# Fitting a helical minibinder to a Panacea domain

The site posed a problem of mixed chemistry: aromatic and aliphatic side chains lay beside a run of acidic residues, mostly on helices. A binder had to cover nonpolar surface while leaving charged and polar groups with either water or a partner. The target was an antitoxin SocA-like Panacea domain-containing protein from Bacteroidota, possibly represented here by a single domain.

Target sequence: MTFKFKNMGKSKVNQISDWILGKFNSDAGDTISPLKLQKLLYYCQAWHYTIFDKPIFDERIEAWAHGPVVPSQFKRFQYLGKNDSIFSNRIVDTEKVIFEKETEELLNEVIDIYGQHTAYYLEQLTHKERPWKETRGNLEPYERSDKEIPLKLMKEYYSSINK

Starting minibinder, 74 residues: PNLESVMAMVEEALDLFKQGDYARALRILDQAGRDIDEMSRDPRIPSADVTHARAAYRIGKKKVESDERAANAQ

A model of the two together, with the target as the first chain:
Amino acid sequence: MTFKFKNMGKSKVNQISDWILGKFNSDAGDTISPLKLQKLLYYCQAWHYTIFDKPIFDERIEAWAHGPVVPSQFKRFQYLGKNDSIFSNRIVDTEKVIFEKETEELLNEVIDIYGQHTAYYLEQLTHKERPWKETRGNLEPYERSDKEIPLKLMKEYYSSINK
Amino acid sequence: PNLESVMAMVEEALDLFKQGDYARALRILDQAGRDIDEMSRDPRIPSADVTHARAAYRIGKKKVESDERAANAQ
């Protein structure tokens, strides 16, 4: 009998989300909202794929009105408002992710660079960038969409912005 | 300097890195860093452009430095 400790791709993104949440210390007043978590997940995936040609999770990122979203993580935190604080000490236990050294170094840079900004600032930044905009196409700004933002489009944009 | 010029410098540095010329890659990145600092002080440059340029610069530089250390350890 083969026993699997693993689960679906949602489990991997759960581990990565928990790792990101661990970078924010609620006891020191450094909190993170569901909206901000979604943007940080996006930038981690986008830059990792751009630099290493390999995603850090297999789940799709969709071009929602408020920017890129990983739907499983939206469902996970639906009990909160999009701007509410997530307190990491209340997160259901998940297996801790272990990154290769180069991946962890990259992701720490991504979190340091983007994590200093508000969820609103990050949302507006994604609205100005080609991956979200091009995936939305001719949709109105507030129109709902579940179109997937392609990894290839992320790499094209973040690796050569002036082309 | 602007976002376009900084991204061109980062791209050039990454090309040199792929050719194994880490020293020139790092020198170009050093100049890009100075250009980003100038952009951050220029009120005509949107803060979003500074954020993007800084991300590309820091990520690119970290990658070049990491690979240089790995090459030297062999």
């Amino acid at each position: 009998m083969t026993f699997k400790f693993k689960n679906m791709g949602k489990s991997k993104v759960n581990q990565i989300s928990d790792w990101i949440l661990g970078k924010f210390n609620s006891d020191a007043g450094d909190t993170i909202s569901p909206l901000k978590l979604q943007k940080l997940l996006y930038y981690c995936q986008a830059w990792h794929y751009t630099i290493f040609d390999k995603p850090i999770f297999d789940e799709r990122i969709e071009a929602w009105a408020h920017g890129p979203v990983v739907p499983s993580q939206f469902k996970r935190f639906q009990y909160l408002g999009k701007n509410d604080s997530i307190f990491s000490n209340r997160i259901v236990d998940t297996e801790k992710v272990i990154f290769e050294k180069e991946t962890e170094e990259l992701l720490n840079e991504v979190i340091d660079i983007y994590g200093q900004h508000t969820a609103y600032y990050l949302e507006q930044l994604t609205h100005k960038e080609r991956p979200w905009k091009e995936t939305r196409g001719n949709l109105e700004p507030y129109e709902r969409s579940d179109k997937e933002i392609p990894l290839k489009l992320m790499k094209e944009y973040y690796s050569s912005i002036n082309k | 300097p602007n976002l376009e010029s900084v991204m061109a410098m980062v791209e050039e540095a990454l090309d040199l890195f792929k050719q194994g010329d880490y020293a020139r890659a790092l020198r170009i990145l050093d100049q890009a860093g100075r250009d980003i600092d100038e952009m951050s002080r220029d009120p005509r440059i949107p803060s979003a452009d500074v954020t993007h340029a800084r991300a590309a610069y820091r990520i690119g530089k970290k990658k070049v430095e990491s690979d240089e250390r790995a090459a030297n350890a062999q």

Every structure and binding outcome described here was computed, not measured. Each design was made from and compared with the reference, meaning the best design so far. Mutations always refer to the binder.

## 1. p.Ile59Gln

Binder Ile59, on helix 3, rested against target Trp47, Ile51 and Leu106. The p.Ile59Gln change was predicted to hurt binding severely and was dropped. No reliable pose emerged, but burying a polar amide among these hydrophobic residues was probably costly.

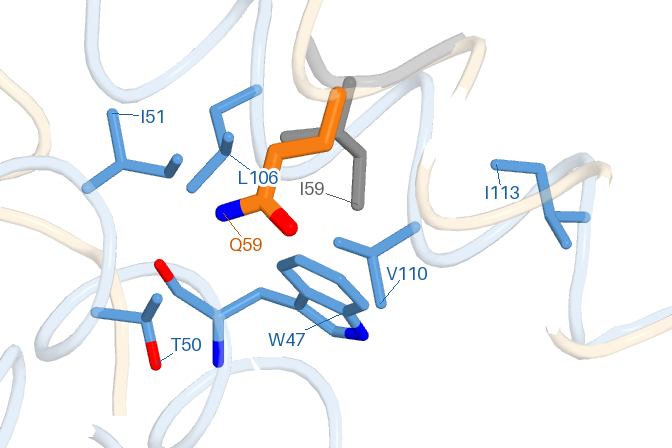
The p.Ile59Gln variant laid onto the reference pose near target Trp47, Ile51 and Leu106, with the old side chain gray, the new one orange and target residues blue. Dashes in these pictures mark polar contacts in a single prediction; the text follows the consensus of the predictions, so the two can differ.

## 2. p.Ala55Ser

Binder Ala55, a helical turn earlier, touched target Trp47, Ile113 and Tyr114. With p.Ala55Ser on the binder, predicted binding went down, and alanine stayed. Serine hydrogen-bonded to target Tyr114 but lost Ile113, while binder Lys62 lost its salt bridge to target Glu109. The new bond may not have repaid the cost of stripping water from a hydroxyl.

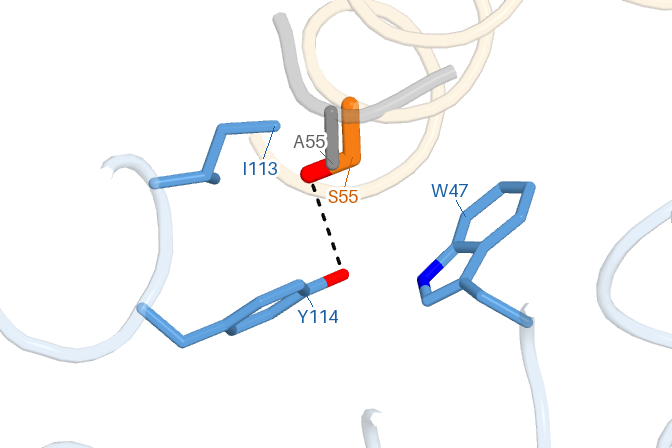
Mutation p.Ala55Ser beside target Trp47, Ile113 and Tyr114.

## 3. p.His52Phe and p.Ala55Val

On helix 3, binder His52 lay against target Tyr157 and Tyr158, hydrogen-bonding to the former, while binder Ala55 faced target Trp47, Ile113 and Tyr114. The pair seemed unfavorable to modelled binding and was set aside. Phenylalanine touched both tyrosines without the hydrogen bond, and valine kept alanine's neighbors. Crowding by the branched valine was plausible, although neither mutation was tested alone.

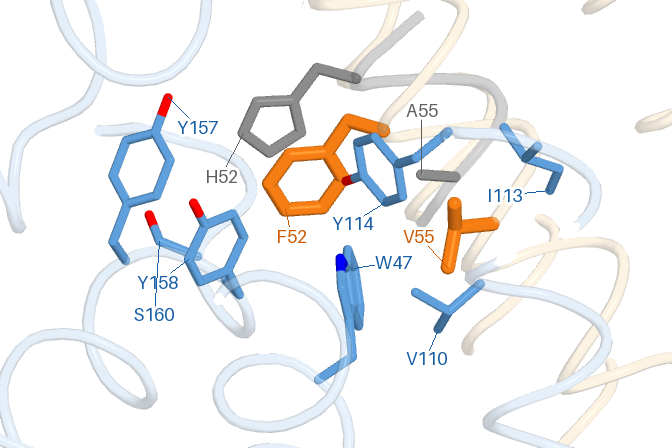
Mutations p.His52Phe and p.Ala55Val with target Trp47, Ile113, Tyr114, Tyr157 and Tyr158.

## 4. p.Ile36Val

Binder Ile36, on helix 2, had no persistent contact with the target. The predicted consequence of p.Ile36Val was strengthened binding, and this design became the reference. Valine also stayed off the interface, but binder Ser47 gained a hydrogen bond to target Tyr121, and binder Lys63 met target Phe52. Removing a methyl group may have let the helices settle differently, though the contacts gave no direct explanation.

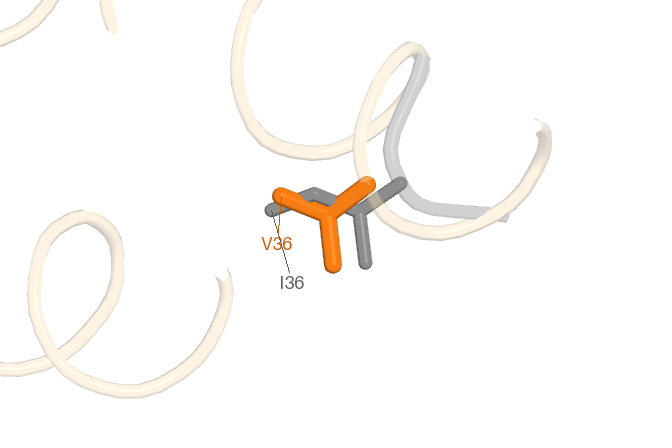
Mutation p.Ile36Val, with no target residue near enough to draw.

## 5. p.His52Leu and p.Arg54Leu

Binder His52 now touched target Trp47, Tyr157 and Tyr158 and hydrogen-bonded to the Tyr158 backbone. Nearby binder Arg54 had no regular target partner. When both leucines were introduced, computed binding improved, and both were carried forward. Binder Leu52 kept the aromatic neighbors, binder Leu54 grazed target Ile113, and binder Ser47 added a backbone hydrogen bond to target Tyr121. Leucine may have suited the aromatic patch better than histidine, but the gain belonged to the pair.

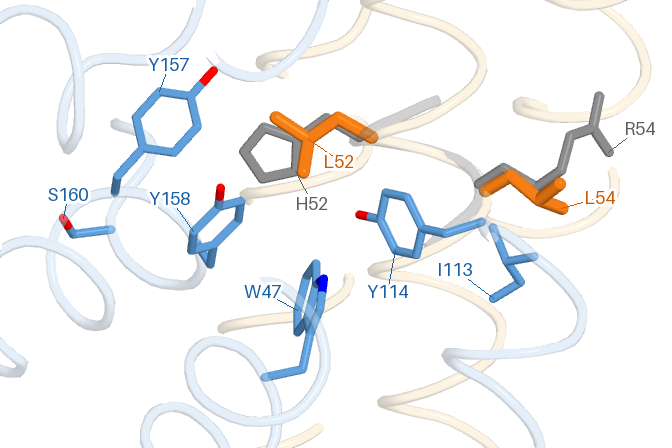
Mutations p.His52Leu and p.Arg54Leu with target Trp47, Ile113, Tyr157 and Tyr158.

## 6. p.Lys62Tyr

Binder Lys62, on helix 3, lay along target Glu105 and Glu109, forming a salt bridge with the latter. In the p.Lys62Tyr variant, predicted binding was weaker than in the reference, so lysine stayed. Tyrosine contacted target Glu105 and Leu106 and hydrogen-bonded to Glu105 and the Glu102 backbone. Binder Ile59 reached target Ile113, but binder Lys63 left target Phe52. The rigid ring, which no longer touched target Glu109, perhaps fitted less well than a flexible chain.

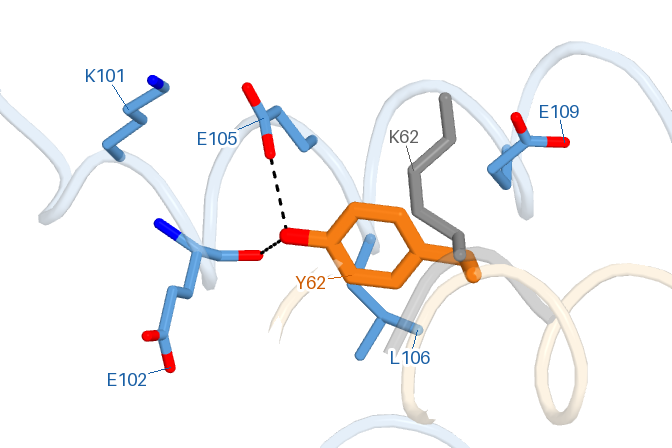
Mutation p.Lys62Tyr among target Glu102, Glu105, Leu106 and Glu109.

## 7. p.Ser66Val

Binder Ser66, late in helix 3, only brushed target Glu102 and Glu105. The p.Ser66Val change was predicted to help binding and entered the reference. Valine settled against target Glu102 and binder Ile59 reached target Ile113, although the binder lost its Lys62 salt bridge and its Lys63 contact with target Phe52. Added nonpolar packing probably outweighed those losses.

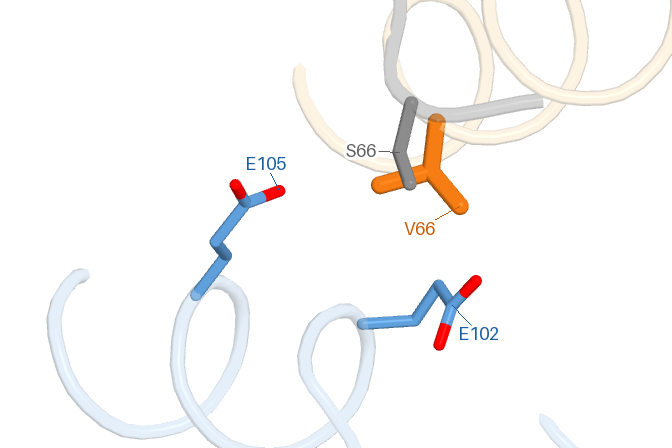
Mutation p.Ser66Val beside target Glu102 and Glu105.

## 8. p.Thr51Arg and p.Lys62Tyr

Binder Thr51, on helix 3, touched target Tyr114 and Leu125 and hydrogen-bonded to Tyr121. Binder Lys62 rested on target Glu105 and Glu109. With both mutations on the binder, predicted binding fell far below the reference, and neither was kept. The complex could not be placed reliably. Since p.Lys62Tyr alone had done less harm in an earlier reference, arginine's bulk and charge may have added to the damage.

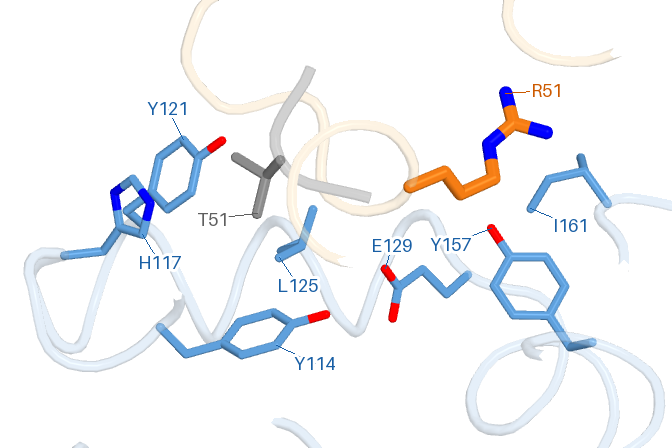
Mutation p.Thr51Arg, with the variant laid onto the reference pose, near target Tyr114, Tyr121 and Leu125.

## 9. p.Arg58Tyr

Binder Arg58, midway along helix 3, formed salt bridges with target Glu109 and Asp112 and leaned on Ile113. Placed in the reference, p.Arg58Tyr appeared unfavorable to computed binding and was dropped. Tyrosine only skimmed target Glu109 and Ile113. Binder Ser47 lost a hydrogen bond to target Tyr121, while binder Lys63 regained target Phe52. The missing charge pairing was the likeliest cause.

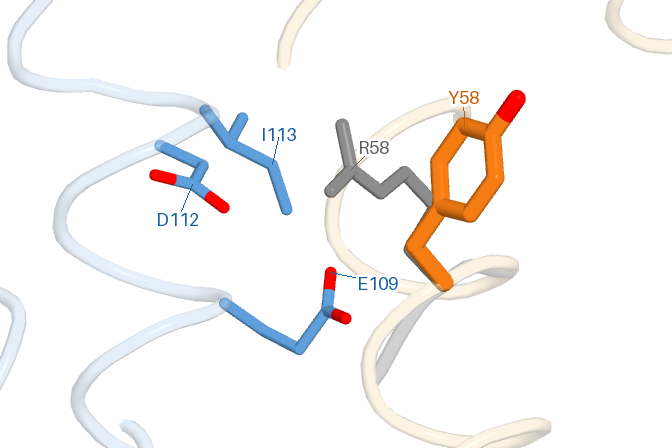
Mutation p.Arg58Tyr facing target Glu109, Asp112 and Ile113.

## 10. p.Lys62Met

Binder Lys62 still touched target Glu105 and Glu109, without a salt bridge. The modelled consequence of p.Lys62Met was roughly preserved binding, and the reference stood. Methionine kept both glutamate contacts and added target Leu106. Binder Lys63 gained target Phe52, while binder Ile59 lost target Leu106 and Ile113. A flexible chain apparently sufficed here without a positive charge.

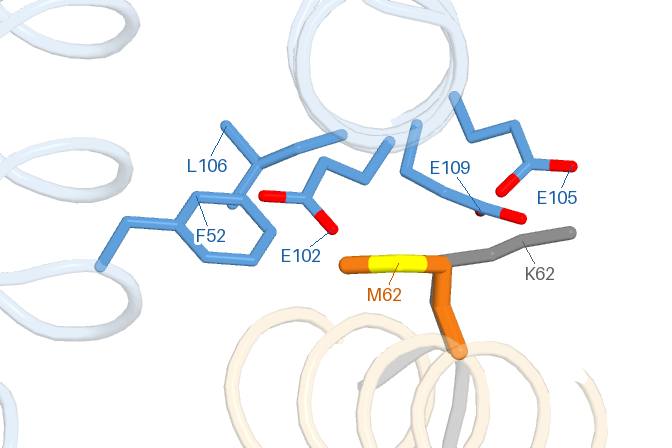
Mutation p.Lys62Met with target Phe52, Glu105, Leu106 and Glu109.

## 11. p.Ala55Lys

The methyl group of binder Ala55 sat among target Trp47, Ile113 and Tyr114. When p.Ala55Lys was introduced, predicted binding declined steeply, and alanine remained. No dependable pose was obtained. Together with the serine and valine designs, this suggested a tight nonpolar recess unsuited to a long, charged chain.

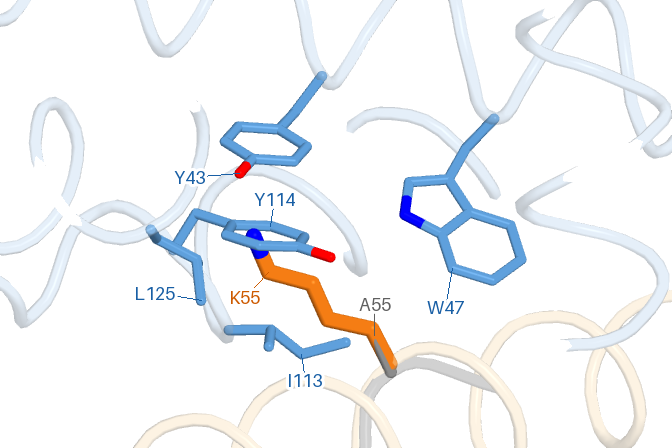
The p.Ala55Lys variant laid onto the reference pose near target Tyr43, Trp47, Ile113 and Tyr114.

## 12. p.Val66Thr and p.Arg69Asn

Binder Val66 touched target Glu102. A turn later, binder Arg69 formed a salt bridge with target Glu105 while lying near the like-charged target Lys101. In the double variant, modelled binding was weaker than in the reference, which was retained. Threonine kept the contact and hydrogen-bonded to target Glu105, whereas asparagine found no lasting partner. Binder Lys62 recovered its salt bridge, but binder Asp67 approached target Glu102. That repulsion, the lost arginine pairing or threonine's polarity could each have contributed.

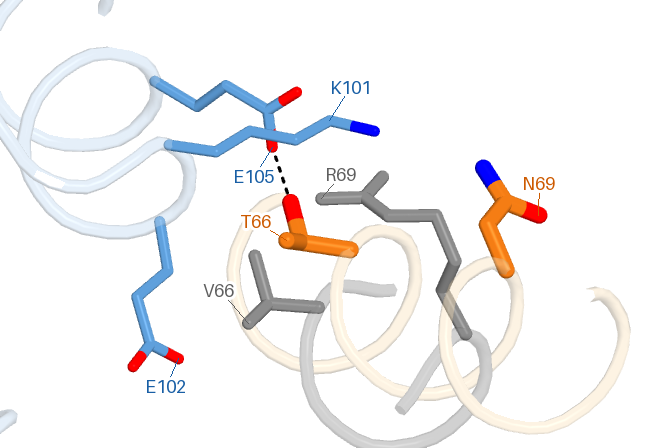
Mutations p.Val66Thr and p.Arg69Asn near target Lys101, Glu102 and Glu105.

## 13. p.Ile59Phe

Binder Ile59 was nestled among target Trp47, Ile51, Leu106 and Ile113. The p.Ile59Phe change was predicted to hurt binding greatly and was rejected. The ring lost target Ile51 and reached Glu109 and Val110. Despite other new contacts, binder Leu3, Ser47 and Thr51 lost packing against target Ile161, Tyr121 and Leu125, respectively. The larger side chain may have levered the binder out of position, so hydrophobicity alone seemed insufficient.

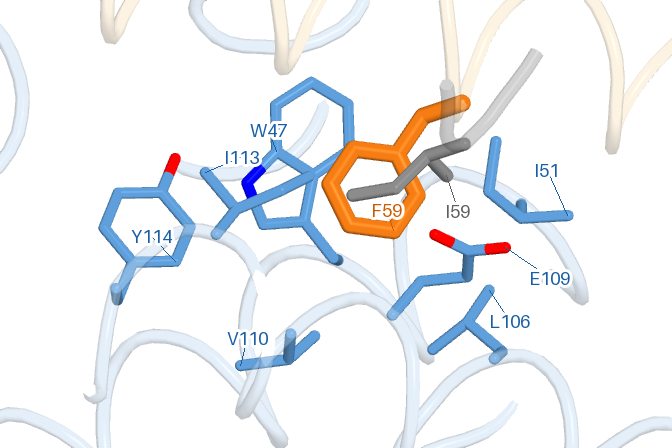
Mutation p.Ile59Phe among target Trp47, Ile51, Leu106, Val110 and Ile113.

## 14. p.Leu3Tyr and p.Glu11Asp

On helix 1, binder Leu3 contacted target Ile161, and binder Glu11 grazed target Ser159 and Ser160. With these mutations on the binder, computed binding went down, and both were discarded. Tyrosine made no stable contact, and aspartate only brushed target Ile161, Asn162 and Lys163. Binder Leu52 also lost target Trp47, Tyr157 and Ile161, suggesting that one or both changes disturbed the neighboring helix's packing.

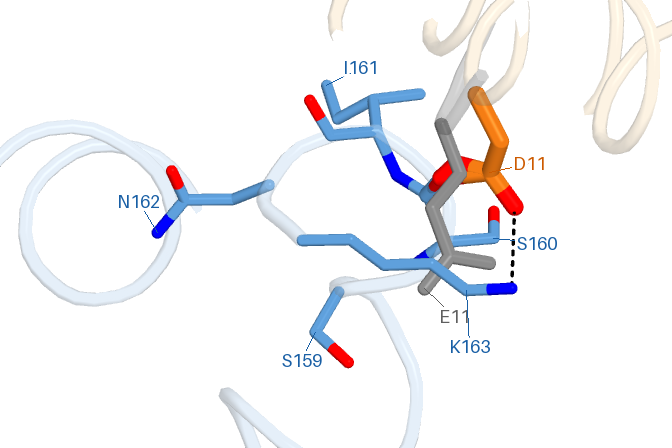
Mutation p.Glu11Asp beside target residues Ser159 through Lys163.

## 15. p.Met7Phe and p.Arg58Met

Binder Met7, on helix 1, lay against target Ser160 and Ile161, while binder Arg58 paired with target Glu109 and Asp112 and touched Ile113. The combination seemed strongly unfavorable to predicted binding and was not kept. Phenylalanine contacted target Ser159 and Ile161, the new methionine retained only target Ile113, and binder Leu52 lost target Trp47. The missing salt bridges probably mattered, as in design 9, but the ring's share could not be separated.

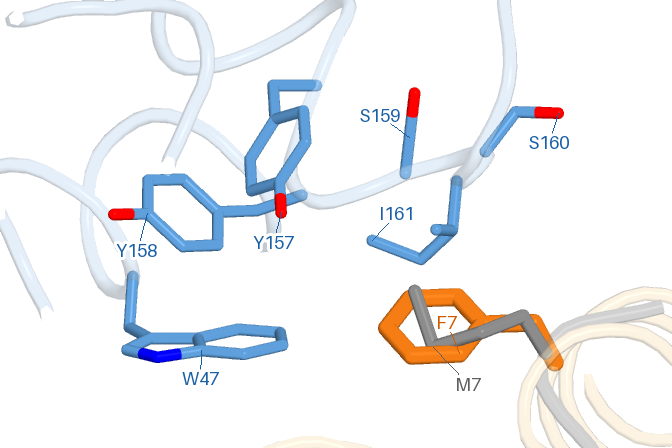
Mutation p.Met7Phe near target Trp47, Ser159, Ser160 and Ile161.

## 16. p.Ser47Ile

Binder Ser47, early in helix 3, touched target Tyr121 and hydrogen-bonded to it through both side chain and backbone. The predicted consequence of p.Ser47Ile was weakened binding, so serine stayed. Isoleucine met the tyrosine without either bond, and binder Leu3 lost target Ile161. A small polar residue apparently suited this position better.

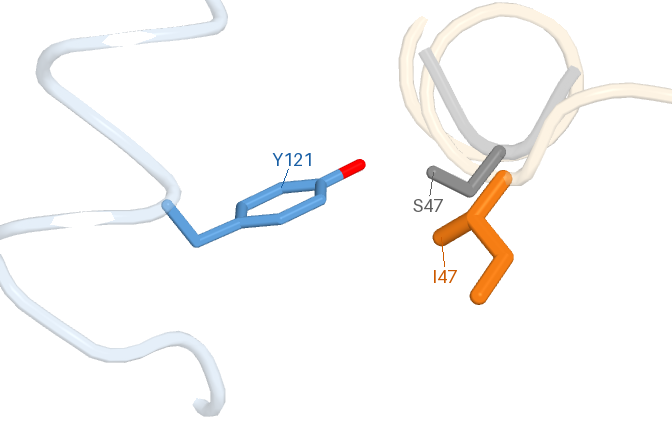
Mutation p.Ser47Ile beside target Tyr121.

## The best design and the target's preferences

Design 7 ranked highest, with predicted binding far better than the start. It carried p.Ile36Val, p.His52Leu, p.Arg54Leu and p.Ser66Val, and its interface was modelled with confidence.

Final sequence: PNLESVMAMVEEALDLFKQGDYARALRILDQAGRDVDEMSRDPRIPSADVTLALAAYRIGKKKVEVDERAANAQ

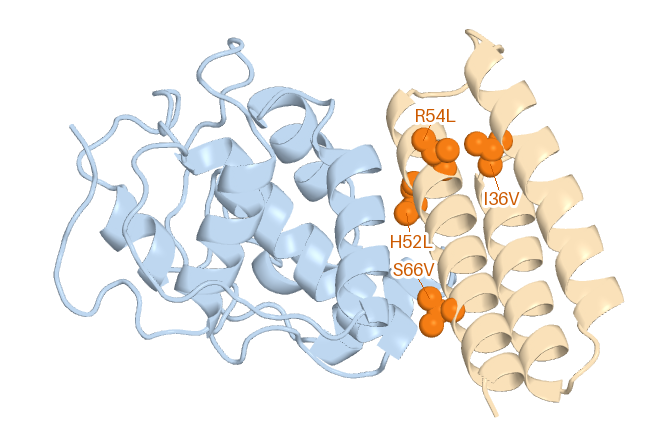
The whole final complex, with the target pale blue, the binder pale orange and side chains that differ from the start as orange spheres.

The predictions favored an interface carried by binder helix 3, with a closely fitted nonpolar center: small Ala55 and branched, aliphatic Ile59 against the surface around target Trp47 and Ile113. Binder Leu52, favored together with Leu54, covered the adjoining aromatic patch, while binder Leu3 and Met7 reached target Ile161 from helix 1. Away from the interface, binder position 36 did better with valine than isoleucine.

Around that center, the predictions favored small hydroxyl residues at binder positions 47 and 51 for target Tyr121, and arginines at binder positions 58 and 69 for target Glu109, Asp112 and Glu105. The evidence for 51 and 69 came only from paired mutations. Valine suited binder position 66, and position 62 accepted flexible lysine or methionine. The binder changes that the predictions argued against were polarity or extra bulk at 55 and 59, loss of positive charge at 58, tyrosine at 62 and isoleucine at 47.